How do you grip a surface where greasy side chains, charged groups and bare backbone lie side by side? That is the problem posed by this site on a contact-dependent growth inhibition system immunity protein from Actinomycetes. A binder, here a nanobody, has to cover nonpolar patches while giving partners to any polar groups it shuts away from water.

Target sequence: MTAAPDPRRSVEQLTRSHWPDPPPGATRLVTVAHALRRRPVGELTVEQLRLLIGQRIDLPHLLPLALRVLRADPLAEGDLYPGDLLAAVLRCTAEDWSGCPGAEAEVRELARTSGIRP

Starting nanobody: QVQLVESGGGLVQAGGSLRLSCAASGSTFSILDMGWYRQAPGKQRDFLAVIPTGDFTGYADSVKGRFTISRDNAKNTAYLQMNSLKVEDTAVYYCAAVRPDDGDQAYWGQGTQVTVSS

Every structure and binding effect described here is computed, not measured. Residues are numbered sequentially along each chain, not by an antibody scheme. Each variant is made from, and compared with, the best design so far, called the parent. The mutations fall in the nanobody's binding loops, CDR1 to CDR3.

## Variant 1: F56V

Phe56 in CDR2 rests against target Leu75, Gly83, Leu86, Ala87 and Leu90. Can valine take its place?

Prediction: The swap is very harmful, and no reliable binding pose emerges. Valine is nonpolar too, but probably too short to cover this patch.

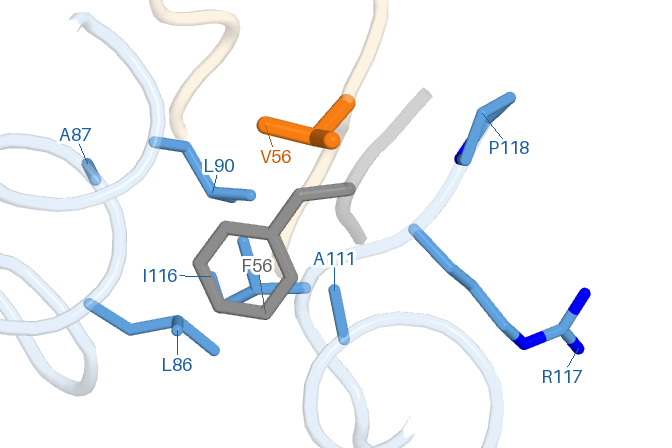
F56V near Leu86, Ala87 and Leu90, with the old side chain gray, the new one orange and target residues blue. Each close-up shows one of several predicted models, with close polar atoms joined by dashes; the description keeps to bonds found in a majority of the models.

## Variant 2: D33Y

Asp33 in CDR1 lies against target Tyr81, hydrogen-bonds to it and forms a salt bridge with Arg91. What does tyrosine do here?

Prediction: Predicted affinity is far lower, with no convincing complex. Losing the charge, adding a bulky ring, or both could be responsible.

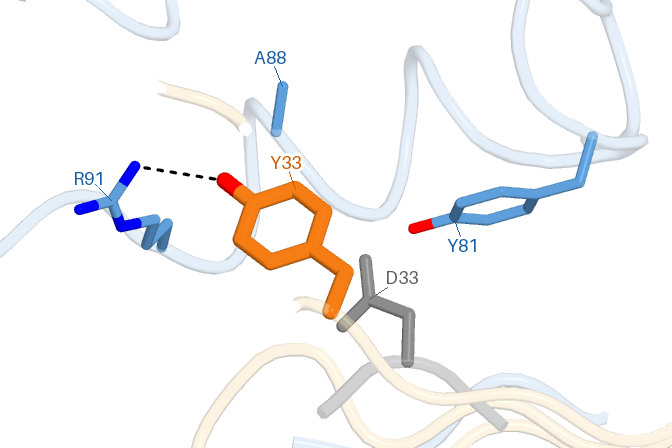
D33Y beside target Tyr81, Ala88 and Arg91.

## Variant 3: T53V+F56L

In CDR2, Thr53 has no lasting contact, while Phe56 covers the patch around target Leu90. How do valine and leucine fare?

Prediction: Together they are very harmful. The nanobody finds no clear position, and the missing hydroxyl cannot be separated from the missing ring as a cause.

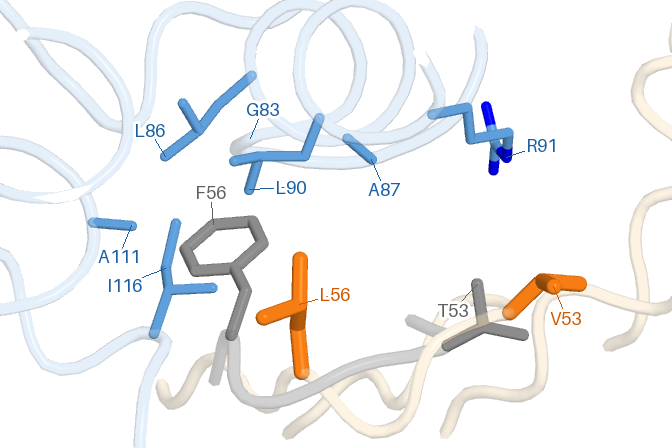
T53V+F56L near target Ala87, Leu90 and Arg91.

## Variant 4: P52L+D104Q

Pro52 in CDR2 sits against target Tyr81 and Ala87. Asp104 in CDR3 pairs with target Arg50 and touches Leu80. What if both grow longer?

Prediction: Expected affinity is much lower, and the pose is uncertain. Leucine may crowd target Tyr81, or glutamine's lack of charge may matter.

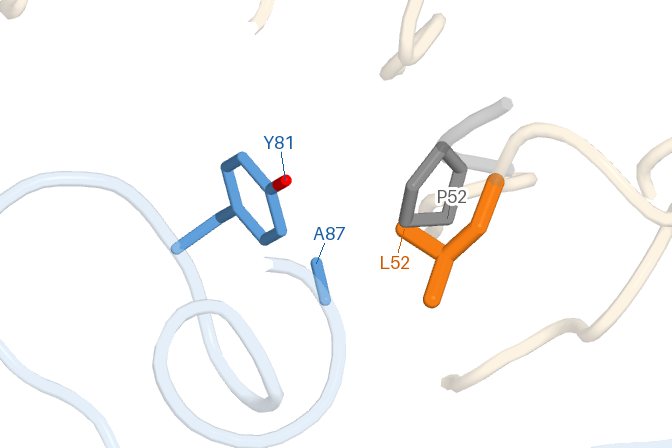
P52L beside target Tyr81 and Ala87.

## Variant 5: F56S+D104L

Phe56, on the target's nonpolar patch, becomes polar, while Asp104, the partner of target Arg50, becomes nonpolar. What comes of this exchange?

Prediction: It is strongly harmful and leaves no dependable pose. Serine probably covers too little of the patch, though either mutation could contribute.

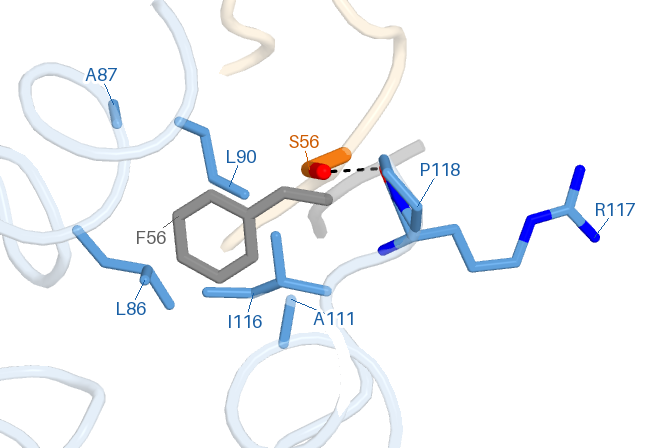
F56S near target Leu86, Ala87 and Leu90.

## Variant 6: F56Q

Glutamine reaches farther than serine or valine. Can it replace Phe56 against target Ala87 and the surrounding leucines?

Prediction: Modelled affinity is far lower, with no settled arrangement. A polar amide seems a poor match for these hydrocarbon neighbours.

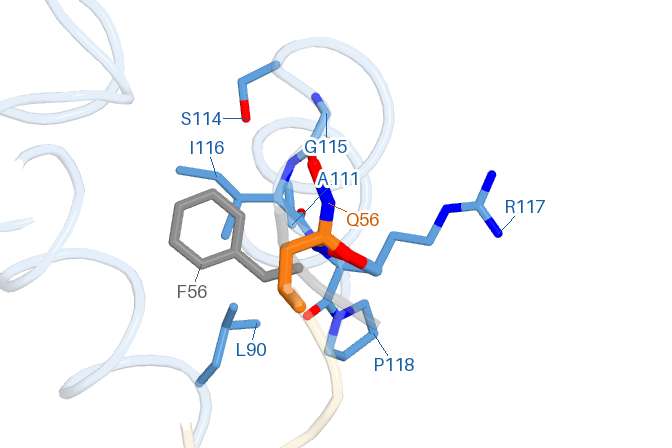
F56Q near target Leu90, Ala111 and Ile116.

## Variant 7: T53P+D55E+Y59M+D104S

In CDR2, Thr53 and Asp55 have no regular partners, and Tyr59 grazes target Leu75. Asp104 holds its salt bridge to target Arg50. What happens when all four change?

Prediction: The set is harmful, so the starting design remains the parent. Ser104 hydrogen-bonds to target Arg50, Glu55 brushes Arg117 and Pro118, and Met59 stays clear. The nanobody shifts, gaining framework contacts but drawing Pro52 off target Tyr81 and Ala87. The lost packing and salt bridge may outweigh the gains.

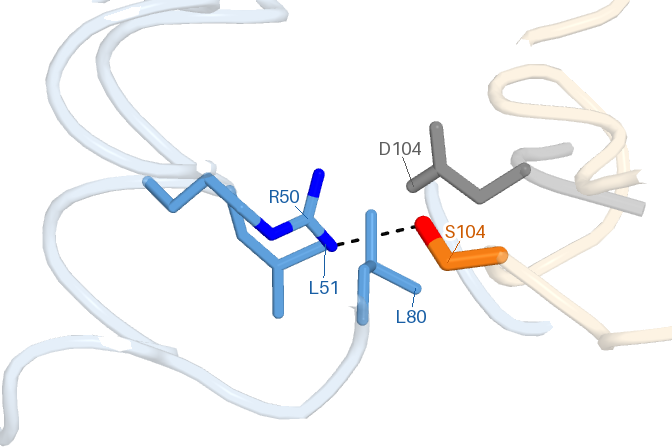
D104S beside target Arg50 and Leu80.

## Variant 8: L32Y+G58I

Leu32 in CDR1 makes no consistent contact, and Gly58 in CDR2 only just reaches target Leu75. Is there room for more bulk?

Prediction: The pair is helpful and becomes the parent. Tyr32 stays out of contact, while Ile58 lies against target Gly83 and Ile116. The pose moves, costing Phe56 and Val98 some packing and bringing Asp104 near the like charge of target Glu47. Isoleucine's added nonpolar contact is a plausible reason for the gain, though it is not tested alone.

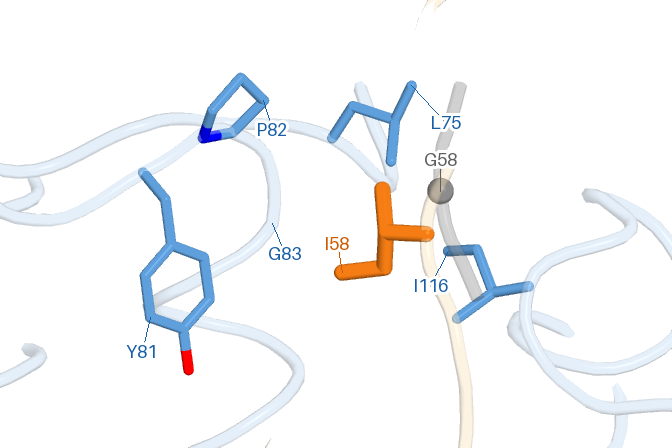
G58I among target Leu75, Gly83 and Ile116.

## Variant 9: D33R+T57S

Asp33 faces target Tyr81 and Arg91, and Thr57 in CDR2 skims the target's tail from Gly115 to Arg117. How do a reversed charge and a smaller side chain compare?

Prediction: Computed affinity is much lower, and no trustworthy pose appears. Repulsion between the new arginine and target Arg91 is a likely contributor.

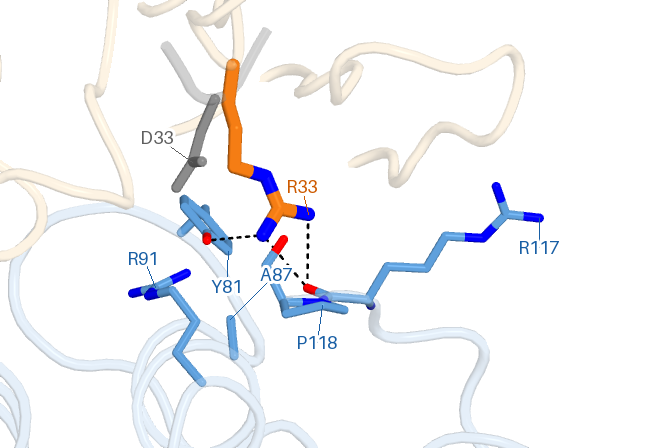
D33R near target Tyr81 and Arg91.

## Variant 10: T28S+D55G+D101L+D104G

Thr28 in CDR1 has no stable contact, and Asp55 grazes target Arg117. In CDR3, Asp101 brushes target Leu29 and Gln55, while Asp104 sits by the acidic Glu47 and Asp79. Does shedding three negative charges matter?

Prediction: The changes are harmless but bring no clear gain, so the parent stays. Ser28 remains uninvolved and the others touch lightly. Any relief of repulsion may be offset by floppier loops.

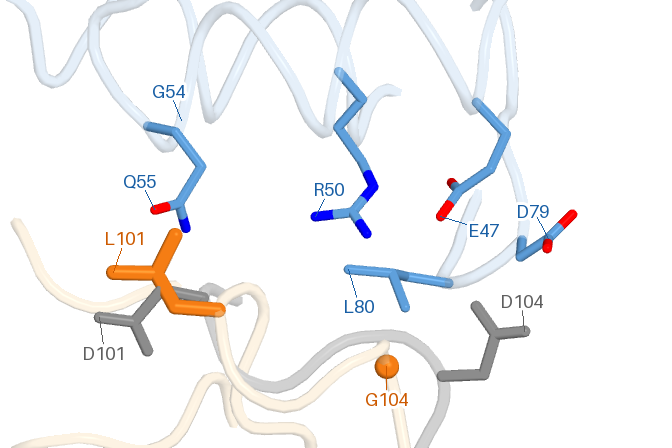
D101L and D104G near target Glu47, Gln55, Asp79 and Leu80.

## Variant 11: T53K+P100R

In this parent, Thr53 hydrogen-bonds to target Arg91, and Pro100 in CDR3 lightly touches target Arg50, Leu80 and Arg91. What do two positive side chains bring?

Prediction: Predicted affinity is lower. Lys53 loses the hydrogen bond, Arg100 presses against target Arg91, and Phe56 slips off target Ile116. Like charges at close range probably account for part of the loss.

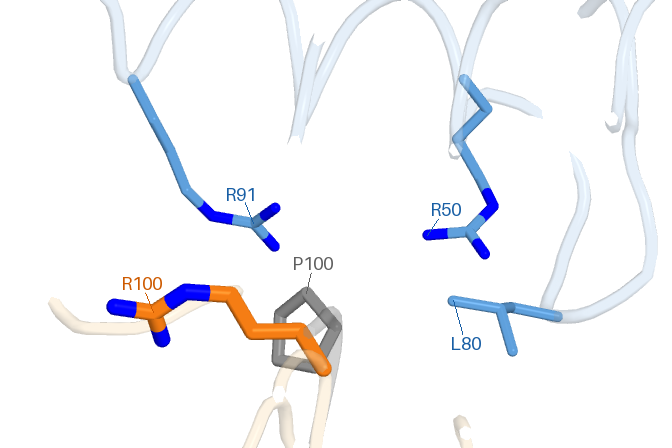
P100R among target Arg50, Leu80 and Arg91.

## Variant 12: T53S+I58G

Thr53 bonds to target Arg91, and Ile58 covers target Gly83 and Ile116. Can both be trimmed?

Prediction: Trimming is very harmful, and the complex becomes ill-defined. Serine keeps a hydroxyl, so suspicion falls on the loss of isoleucine, although the effects are not separated.

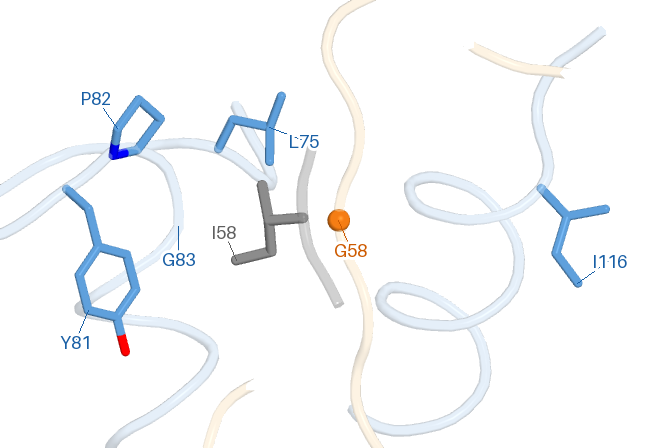
I58G near target Gly83 and Ile116.

## Variant 13: F56R

Phe56 now nestles against target Ala87, Leu90, Ile116 and Arg117. Can arginine's long side chain do the same?

Prediction: Expected affinity is far lower, with no credible pose. The mutation would put a charge on a largely nonpolar patch beside target Arg117, which is probably costly.

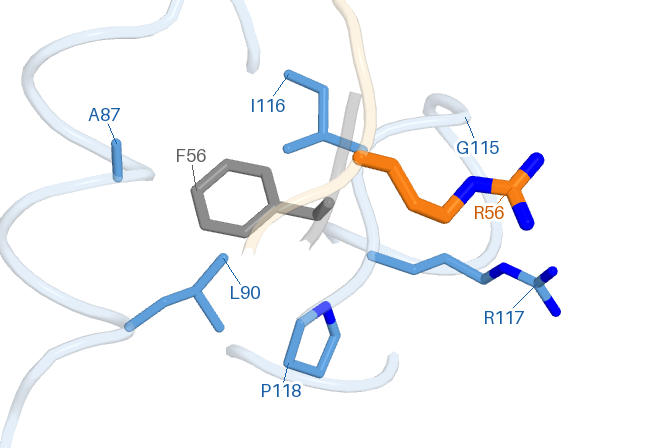
F56R near target Leu90, Ile116 and Arg117.

## Variant 14: P100Q

Pro100 makes only glancing contact with target Arg50, Leu80 and Arg91. What does a neutral amide do there?

Prediction: Glutamine is helpful and is carried forward. Gln100 hydrogen-bonds to target Arg50 through both backbone and side chain, and also bonds to Tyr81 and the backbone of Asp84. It fits against target Leu80, Ala88 and Arg91 too. An amide both donates and accepts hydrogen bonds, which likely suits this polar pocket without repelling its arginines.

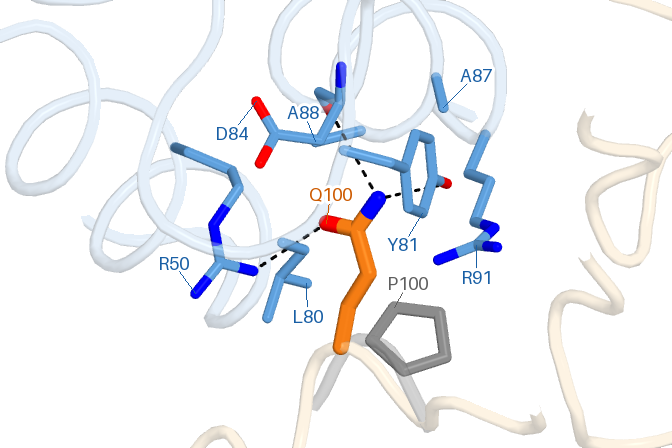
P100Q among target Arg50, Tyr81, Asp84 and Arg91.

## Variant 15: F56L+A106K

Phe56 contacts target Ala87, Leu90 and Ile116, whereas Ala106 in CDR3 has no regular partner. What follows from leucine and lysine?

Prediction: Predicted affinity is higher, making this the new parent. Leu56 keeps the same neighbours, and Lys106 hydrogen-bonds to the backbone of target Leu80, which may supply the gain. Leucine's different fate in variant 3 could reflect the accompanying T53V or the earlier parent.

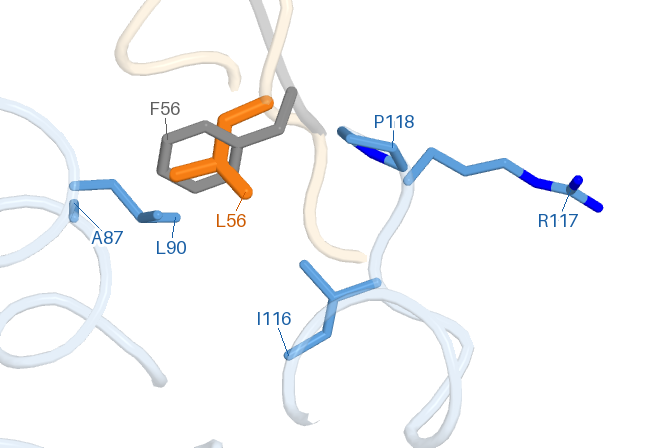
F56L beside target Ala87, Leu90 and Ile116.

## Variant 16: I31K+P52T+L56W+D104P

Ile31 in CDR1 lacks a lasting contact, Pro52 meets target Tyr81 and Ala87, and Leu56 covers target Ala87, Leu90 and Ile116. Asp104 now forms a salt bridge with target Arg28. What does replacing all four do?

Prediction: The combination is helpful and becomes the parent. Trp56 spreads across target Leu90, Ala111, Ile116, Arg117 and Pro118. Thr52 and Pro104 touch only lightly, and Lys31 stays free.

Elsewhere, nanobody Tyr37 and Thr57 gain hydrogen bonds to the target backbone at Leu80 and Arg117 respectively, and Phe47 meets target Tyr81. Both Asp33's salt bridge and the one at position 104 disappear. The broad tryptophan ring and new backbone bonds plausibly outweigh those losses, but no single mutation can claim the credit.

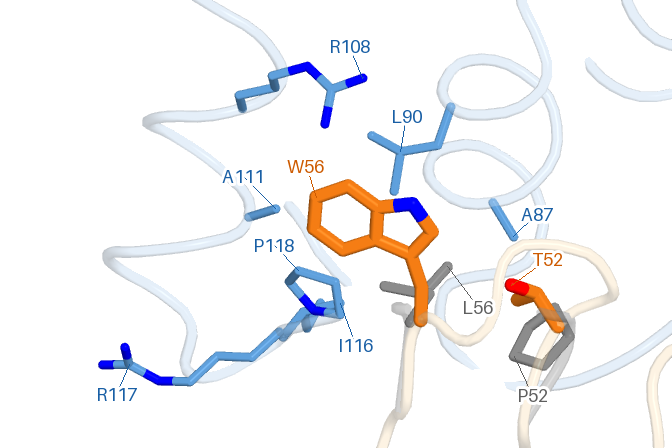
P52T and L56W near target Ala87, Leu90, Ile116 and Pro118.

## Variant 17: D33S+D55N

Asp33 still hydrogen-bonds to target Tyr81, and Asp55 skims target Arg117 and Pro118. Can neutral polar residues stand in?

Prediction: The pair is strongly harmful and is not kept. Asn55 touches much as before, while Ser33 meets target Tyr81 without a hydrogen bond. The contacts just gained by nanobody Tyr37, Phe47 and Thr57 vanish, suggesting that Asp33 helps align the wider interface.

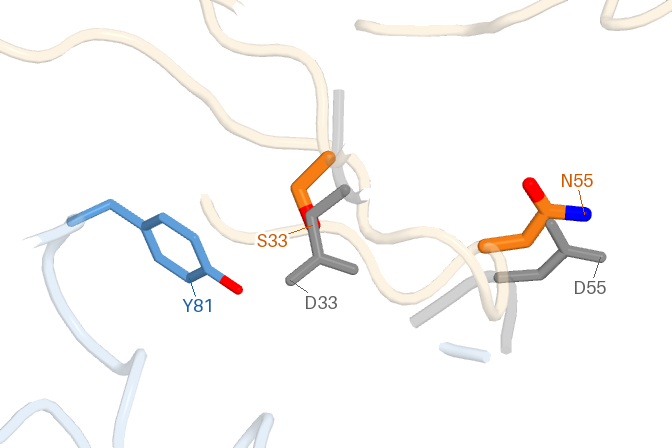
D33S+D55N, shown with target Tyr81.

## What the predictions favor

The best design is variant 16, with far higher predicted affinity than the start. It carries I31K+L32Y+P52T+F56W+G58I+P100Q+D104P+A106K.

Final nanobody: QVQLVESGGGLVQAGGSLRLSCAASGSTFSKYDMGWYRQAPGKQRDFLAVITTGDWTIYADSVKGRFTISRDNAKNTAYLQMNSLKVEDTAVYYCAAVRQDDGPQKYWGQGTQVTVSS

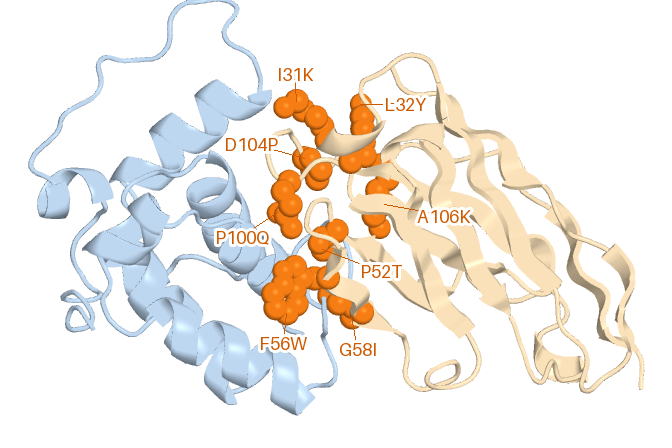
The final complex, with the target pale blue, the nanobody pale orange and side chains that differ from the start as orange spheres.

The predictions favor a binder that surrounds target Tyr81. Nanobody Asp33 and Gln100 hydrogen-bond to it, while Phe47, Val50 and Val98 supply nonpolar packing. Glutamine at 100 is the only gain traced to a single mutation, and every variant that replaces Asp33 fares much worse.

Around target Leu90 and Ile116, they favor substantial hydrophobic side chains: isoleucine at binder position 58 and tryptophan at 56, where phenylalanine or, in a suitable setting, leucine also serves. Hydrogen bonds from nanobody Tyr37, Thr57 and Lys106 to the target's backbone round out the interface, while position 104 does not appear to need its charge.

The predictions discourage small, polar or charged residues at 56 and, less certainly, positive charges aimed at target Arg91. Binder Thr53 also looks worth keeping, since every variant that changes it has lower predicted affinity, though it is never changed alone.